The target is a bacterial glutathione S-transferase.

Target sequence: MDYISVEKARELKELRLVLCAGTPGVWGEAIKALLAYKGIAYTAVLQEVGGENKALREWTGQTSAPVIVDADNRQHILWESMVLLAEQLAPSPSAIPASPGQRVQHFGLLREIAGVEGLGWNRRLQSIALSGGPSVNPVLQRLADKYGYSEAALQRSEQRSVDILRLLSSQLERNGPYYFGDQITALDFYSAIFIGVMIKPLPHELIPMPEGMRAGFSHSSADITAALDDRLLAHRDLMFARHIATPLDF

Starting minibinder sequence: NVFIELLDKFPDNPQANALLTLFVEFGFSAPDDDVDVDDIENADDLYDFLDTFAESEDFDDMLDAL

A model of the two together, with the target as the first chain:
């Protein structure tokens, strides 16, 4: 994927997406897939860190990724705002259910994937534990402090991950082949990307991540592995076969 | 990015790989002016480098960006 610098990006008037390069960040890959599904063009902007992040901080008020800067130079730093912006920019094909009740279900389920205490957040807590926990070195201690790590929080994160996967599976059972029947929604992209990258990684042919990274993401508890049933995996495979460009480009 | 270059250097050390994966997953990068990846030959070298990185202003900025 071709990236431009923050300095070049600030001079443009087109849709710009700040991303990590070289690895598949799941929040970034999910919004990339949604934008591609809607036919929305964007310019990829390299998230520069360390001393060079001053330009990113001056431009967007923060240094995280993904971030969308729209054609009017408005910053969208929350995953939910990015989904809503995509719908506004390309109302067709719609990726949000039209009925008010289904819209509540859609964003509620999305938050269980991408939100605080969702699948992604819980995976980060579990990764801290798999790396040896907070006492191994100061970096792990500071990450643990940021994510509220404790033995109790880790146990809740495991139970939450199981409950979320069971909830998603039951949604597919009721509605399949997609979460809301025949309509492809943002939930379908987020579910497939989060599962296919960080919970049960797809092969290198589909997602060419560094093999050490794949090995790290392949560790899950027995309970999470059991909750990740054939229905969820078939949905992930459908999304990557039909609706997500492969190999992923990052 | 130094952390991506390090990911495949420790194939038989699951703890080191999980830690490097976490850094890459979080979007961490380190300035490479003072770091030669070839000088990081084992897990002890990696942990010494990470201890220095953990005290750096660059790490403070990255942690705040999460």
């Amino acid at each position: 994927m071709d990236y431009i610098s923050v300095e070049k990006a600030r001079e443009l008037k087109e849709l710009r997406l700040v991303l990590c390069a070289g690895t598949p960040g799941v929040w970034g890959e999910a919004i990339k897939a949604l934008l591609a599904y809607k036919g929305i063009a964007y310019t990829a902007v390299l998230q520069e860190v360390g001393g060079e992040n001053k330009a990113l901080r001056e431009w967007t008020g923060q240094t995280s990724a993904p971030v969308i800067v729209d054609a009017d130079n408005r910053q969208h730093i929350l995953w939910e705002s990015m989904v809503l912006l995509a719908e506004q920019l390309a109302p067709s094909p719609s990726a949000i259910p039209a009925s008010p009740g289904q819209r509540v279900q859609h964003f509620g389920l999305l938050r269980e994937i991408a939100g605080v205490e969702g699948l992604g957040w819980n995976r980060r807590l579990q990764s801290i534990a798999l790396s040896g926990g907070p006492s191994v070195n100061p970096v792990l201690q500071r990450l643990a402090d940021k994510y509220g790590y404790s033995e109790a929080a880790l146990q809740r994160s495991e139970q939450r991950s199981v409950d979320i996967l069971r909830l998603l599976s039951s949604q597919l059972e009721r509605n399949g082949p997609y979460y809301f029947g025949d309509q492809i929604t943002a939930l379908d992209f987020y579910s497939a990307i989060f599962i296919g990258v960080m919970i049960k990684p797809l092969p290198h042919e589909l997602i060419p991540m560094p093999e050490g990274m794949r090995a790290g993401f392949s560790h899950s508890s027995a309970d999470i592995t059991a909750a990740l049933d054939d229905r969820l995996l078939a949905h992930r495979d459908l999304m990557f076969a039909r609706h997500i460009a492969t190999p992923l480009d990052f | 990015n130094v952390f991506i270059e390090l990911l495949d250097k420790f194939p038989d050390n699951p703890q080191a790989n999980a830690l490097l994966t976490l850094f890459v997953e979080f979007g961490f990068s380190a300035p490479d002016d003072d770091v030669d990846v070839d000088d990081i030959e084992n897990a002890d070298d990696l942990y010494d480098f990470l201890d220095t990185f953990a005290e750096s202003e660059d790490f403070d900025d990255m942690l705040d960006a999460l």

All structures here are predicted, and every change in binding comes from a computational model's assessment of those interfaces, not from measurement.

## Positions 7 and 22

Q: What happens when the binder takes L7I in helix 1 and L22R in helix 2?

A: The mutant is strongly disfavored by the calculation. In the parent sequence, L7 rests on target P210, and L22 lies against target S127, I128 and L143. The mutant cannot be placed reliably, so its contacts are unknown. A charged arginine on that largely nonpolar patch is a plausible cause, but the substitutions are not separated.

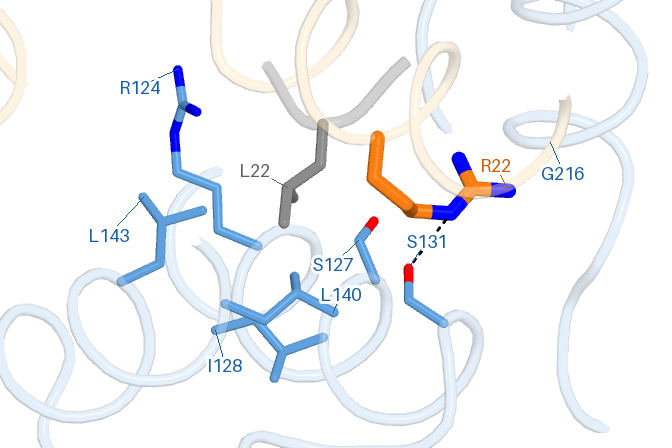
L22R near target S127, I128 and L143, with the old side chain gray, the new one orange and target residues blue. In every panel, a dashed line is a polar contact in that particular model; the text counts only contacts that most of the models share.

## Position 30

Q: Does the loop substitution A30K matter?

A: The calculation is indifferent to it. Neither alanine nor lysine keeps steady contact with the target, so the charge probably faces solvent. Binder D64 gains a backbone hydrogen bond to target T63, to no evident benefit. The parent sequence stays.

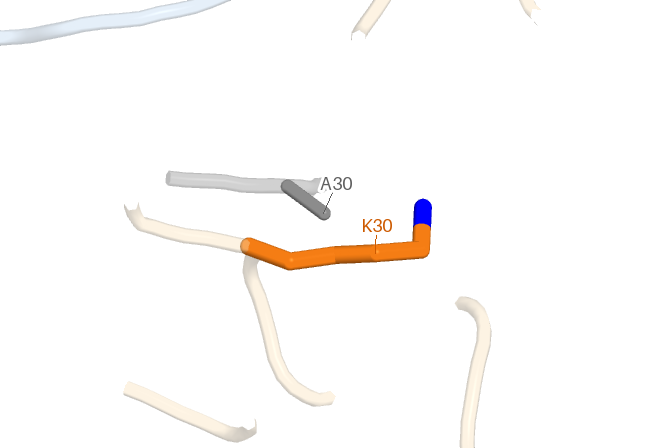
A30K, with no target residue close enough to draw.

## Position 11

Q: What about P11K, in the loop after helix 1?

A: It is neither favored nor disfavored, and is not kept. Lysine brings flexibility and positive charge, but in this model it has no lasting target contact, just as the proline has none.

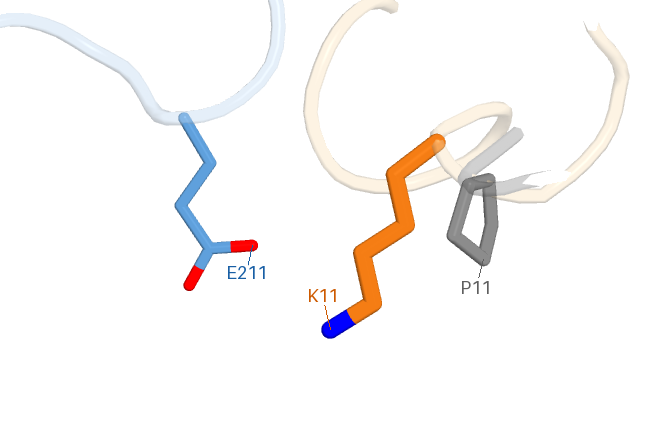
P11K beside target E211.

## Positions 7, 60 and 61

Q: How does L7E fare with D60G and D61S in helix 4?

A: The calculation disfavors this mutant, finds no dependable binding mode, and leaves the parent sequence in place. L7E puts a charge where leucine meets target P210, while D60G removes the carboxylate that forms a salt bridge with target R142. Either could hurt. Binder D61 only grazes the target, making it a less likely cause.

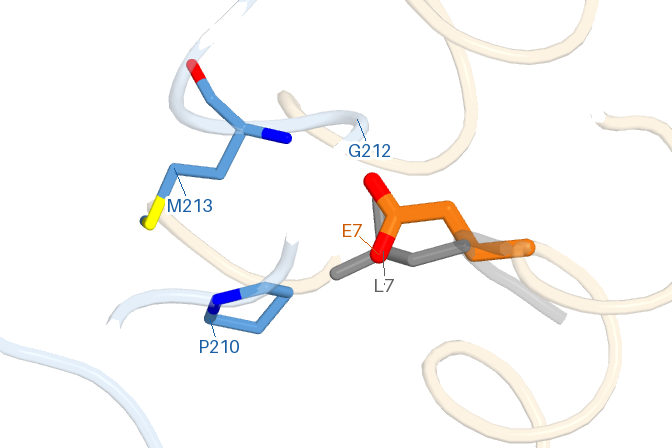
L7E with target P210, G212 and M213.

## Positions 25, 61 and 65

Q: What follows from E25L, D61H and A65Y together?

A: They are disfavored and dropped. Binder E25 in helix 2 lies against target F217, while D61 and A65 in helix 4 brush the region around target T63. Leucine might seem a natural partner for phenylalanine, but with no trustworthy model of the complex, contacts cannot explain the result.

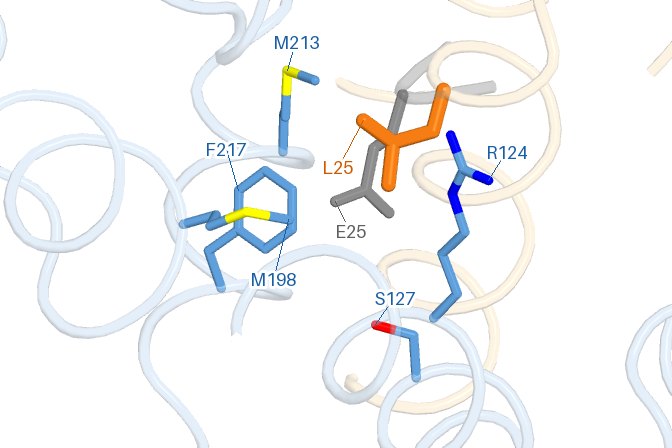
E25L with target R124, M198, M213 and F217.

## Positions 4 and 26

Q: How are I4L in helix 1 and F26L in helix 2 received?

A: The pair is favored by the calculation, and this mutant becomes the parent sequence. L4 sits on target T23 as isoleucine does. L26 keeps target R124 and L143 but gives up Y147. Elsewhere, binder F23 reaches target L143 and binder L50 reaches target N137, while binder A18 no longer leans on target S131. The smaller leucine may let helix 2 settle differently, though neither substitution can claim the gain alone.

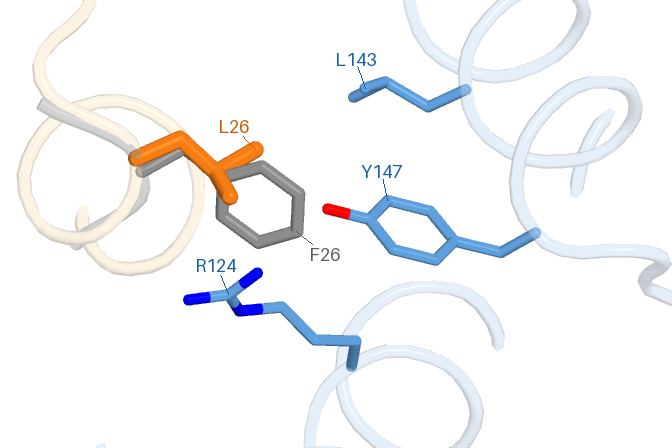
F26L with target R124, L143 and Y147.

## Positions 47 and 53

Q: What do Y47E and F53D do in helix 3?

A: The calculation disfavors them heavily, so neither is retained. E47 still touches target V136, as the tyrosine does, but D53 loses the phenylalanine's contact with target V139. Binder F23 and F28 also come away from target L143. Carboxylates probably suit this valine-bearing surface poorly, and losing the rings may also loosen the binder's fold.

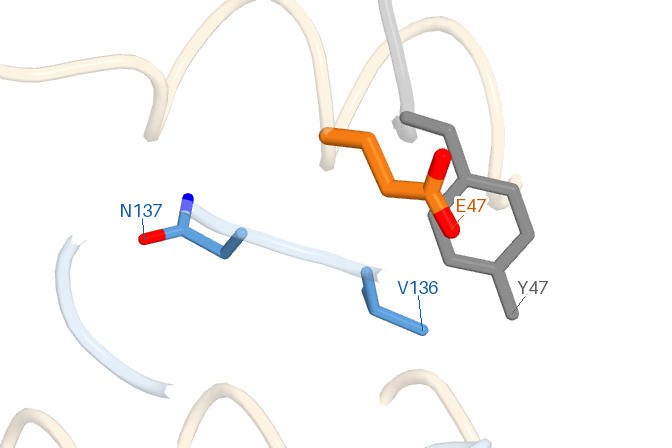
Y47E with target V136 and N137.

## Positions 15 and 66

Q: What is the effect of Q15P in helix 2 with L66I at the C-terminus?

A: The calculation sees little difference, and the parent sequence stands. P15 keeps target S131 while losing G132, and I66 lies against target K146 and Y147 just as leucine does. With most of the packing preserved, a tie is unsurprising.

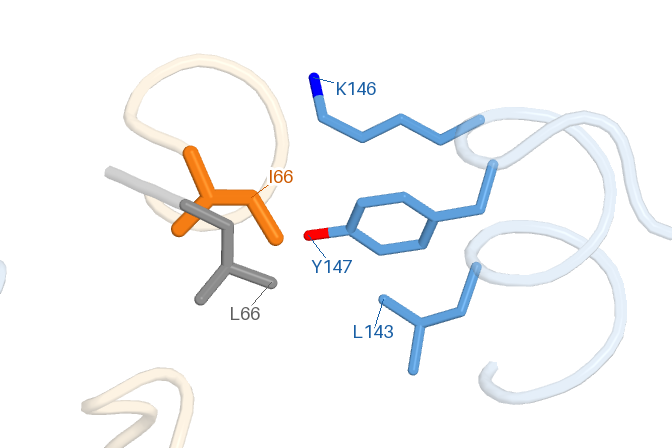
L66I with target L143, K146 and Y147.

## Position 47

Q: How does Y47Q do by itself?

A: It is disfavored and set aside. The tyrosine covers target V136, whereas the glutamine finds no stable partner. Binder F23 also loses target L143, and binder L26 loses target R124, although helix 1 makes new contacts around target P210 and G212. In this parent sequence, the ring appears to help hold the binder in position.

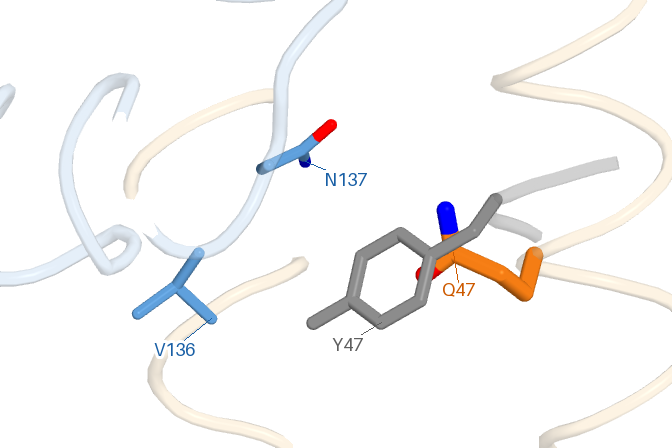
Y47Q with target V136 and N137.

## Positions 15 and 22

Q: What happens with Q15K and L22R, both in helix 2?

A: This mutant is sharply disfavored by the calculation and discarded. In the parent sequence, Q15 touches target S131 and G132, and L22 touches target S127 and I128. No credible placement emerges for the mutant. Both mutants carrying L22R fare very badly, suggesting that arginine is unwelcome beside target I128 and the positive R124, although it is never tested alone.

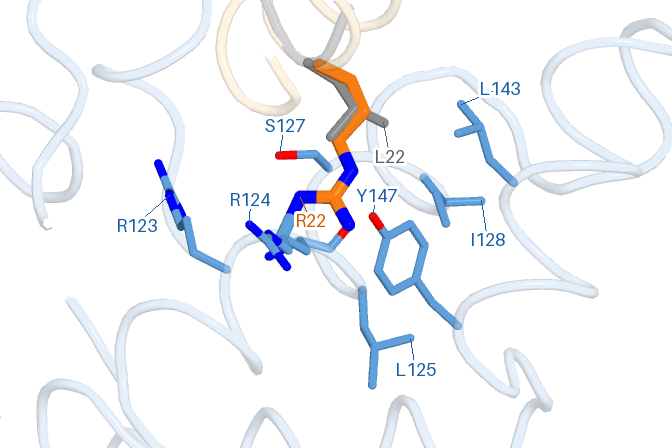
L22R with target R123, R124, S127, I128 and L143.

## Positions 1, 15 and 17

Q: How does the combination of N1S, Q15P and N17A compare?

A: The calculation disfavors it, so the parent sequence is unchanged. S1 gains a hydrogen bond to the backbone of target V49, and P15 again keeps only target S131. A17 settles on target G212, which asparagine merely skims. Meanwhile, binder F23 and L26 both lose target L143. New contacts at one site may cost more useful ones at another, but no single substitution can be blamed.

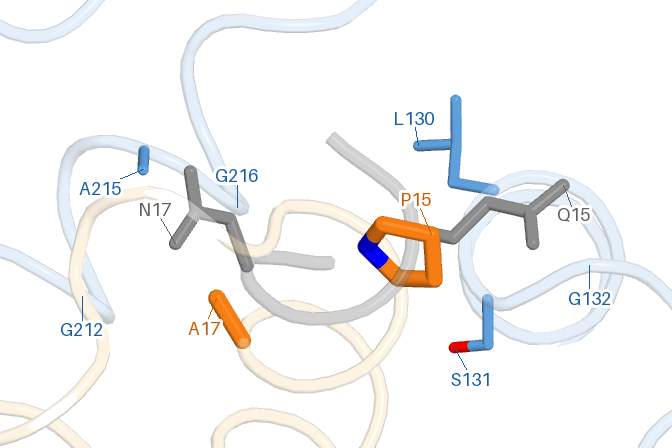
Q15P and N17A with target S131, G132, G212 and G216.

## Position 11 again

Q: What does P11K do in a parent sequence that contains I4L and F26L?

A: This time it is favored by the calculation and carried forward. Where proline has no steady partner, K11 lies against target E211 and forms a salt bridge with it. Binder N17 also gains hydrogen bonds to the backbones of target G212 and G216, while binder F23 loses target L143 and binder L50 loses target V139. The earlier substitutions may position the loop so that lysine can reach the glutamate.

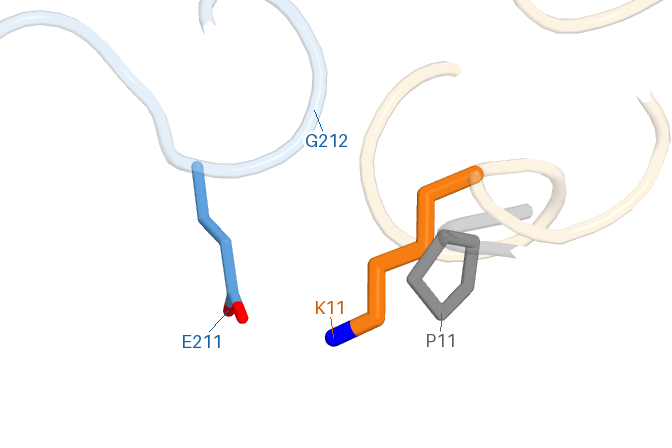
P11K with target E211 and G212.

## Positions 14 and 66

Q: What comes of pairing P14L, in helix 2, with L66I?

A: The pair is disfavored and not adopted. L14 reaches target L130 and H219, where proline hardly meets L130. I66 touches target K146 but lacks the leucine's backbone hydrogen bond to it and its contact with target Y147. Binder N17 loses its bonds to target G212 and G216. Since L66I was tolerated in an earlier pair, the bulkier L14 may be displacing helix 2, though this remains an inference.

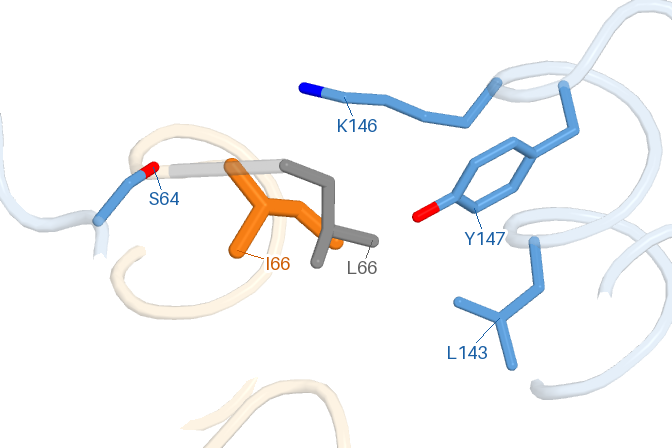
L66I with target S64, L143, K146 and Y147.

## Position 43

Q: Does A43P in helix 3 change the prediction?

A: The calculation has no real preference, and alanine stays. Neither residue holds a contact with the target. Binder V24, F28 and S29 pick up contacts along the target's V49–G51 loop, but these bring no clear gain in predicted binding.

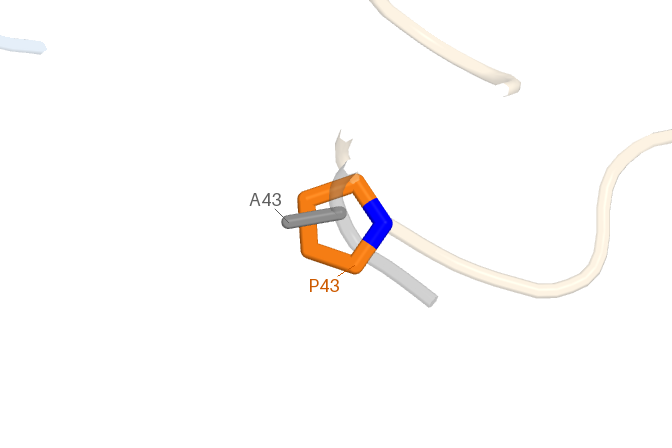
A43P, with no target residue near enough to be shown.

## Positions 7 and 63

Q: How do the aromatic substitutions L7F and L63W fare?

A: They are strongly disfavored by the calculation, and both leucines remain. F7 adds target P210 to the leucine's contacts with target G212 and M213. W63, in helix 4, keeps touching target L143 and K146 but loses R142 and the backbone hydrogen bond to K146. Binder N17 and T21 both lose target G216, and binder V24 loses target M213. One or both rings may be too large to let helix 2 lie close.

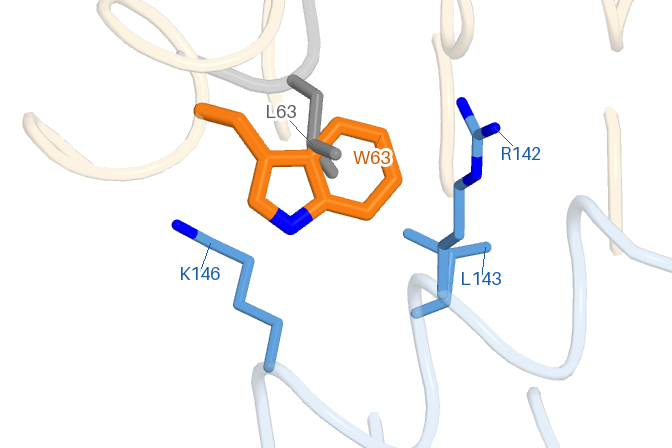
L63W with target R142, L143 and K146.

## Position 17

Q: What does N17A do on its own?

A: The calculation disfavors it, so asparagine is kept. N17 hydrogen-bonds to the backbones of target G212 and G216 and touches target A215. Alanine can only rest on G212, and binder T21 and V24 lose target G216 and M213, respectively. Glycines leave backbone accessible, so a small polar side chain probably suits this site better than a methyl group.

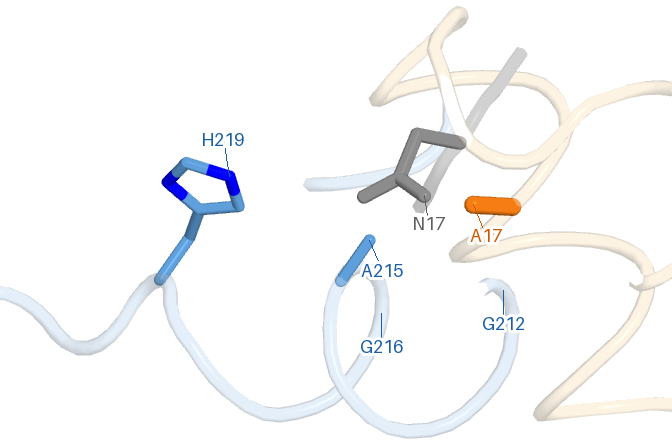
N17A with target G212, A215, G216 and H219.

## Positions 1, 23 and 47

Q: What is the result of combining N1S, F23M and Y47Q?

A: The mutant is favored by the calculation and becomes the parent sequence. S1, like the asparagine, has no steady target contact. M23 in helix 2 keeps the phenylalanine's contact with target V139, and Q47 exchanges packing on target V136 for a hydrogen bond to its backbone. Binder L22 gains target R124, and binder L50 regains target V139. Y47Q alone was disfavored in an earlier parent sequence, so context appears to matter. Flexible methionine may let helix 3 move closer, but the credit cannot be divided.

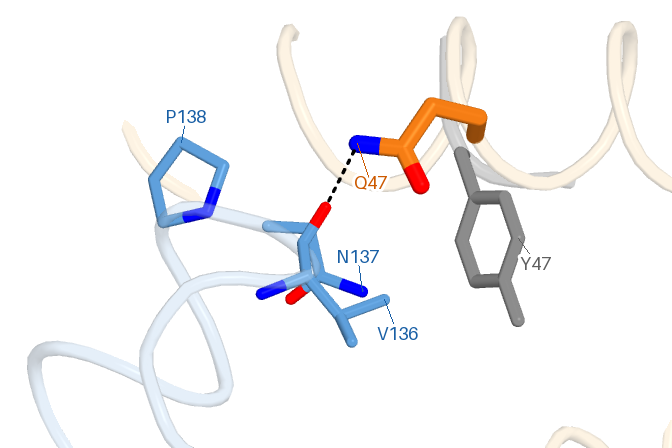
Y47Q with target V136, N137 and P138.

## What the predictions favor

The best design carries N1S, I4L, P11K, F23M, F26L and Y47Q. Its predicted binding is far better than that of the starting design, and its interface is modelled with confidence.

Final sequence: SVFLELLDKFKDNPQANALLTLMVELGFSAPDDDVDVDDIENADDLQDFLDTFAESEDFDDMLDAL

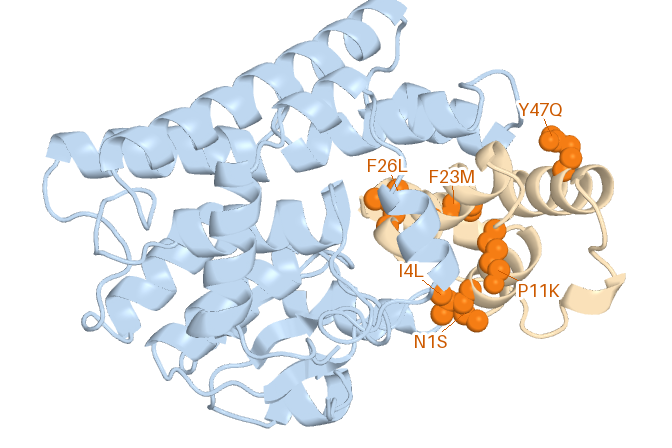
The final complex, with the target pale blue, the binder pale orange and side chains that differ from the start as orange spheres.

The predictions favor a mostly nonpolar face built from medium-sized side chains. Binder L4 and L7 cover target T23, P210, G212 and M213. In helix 2, binder L19, L22, M23 and L26 meet target L140, S127, V139 and R124, while binder T21, V24 and E25 lie along target M213 and F217. Binder L50, A54 and F59 gather around target V139, and binder L63 lies against target R142 and K146.

Polar side chains are favored where they have a definite partner: binder N17 with the backbones of target G212 and G216, binder Q47 with the backbone of target V136, and binder D60 with target R142. Lysine at binder position 11 is favored when it reaches target E211, although that salt bridge is not among the final model's steady contacts.

The calculation argues against alanine at binder position 17. It also disfavors mutants with arginine at 22, acids at 47 and 53, or large rings at 7 and 63, although these are tested only in combinations. Substitutions at 30 and 43, which make no steady target contact, change little. As P11K and Y47Q show, the predicted value of a substitution can depend on the rest of the sequence.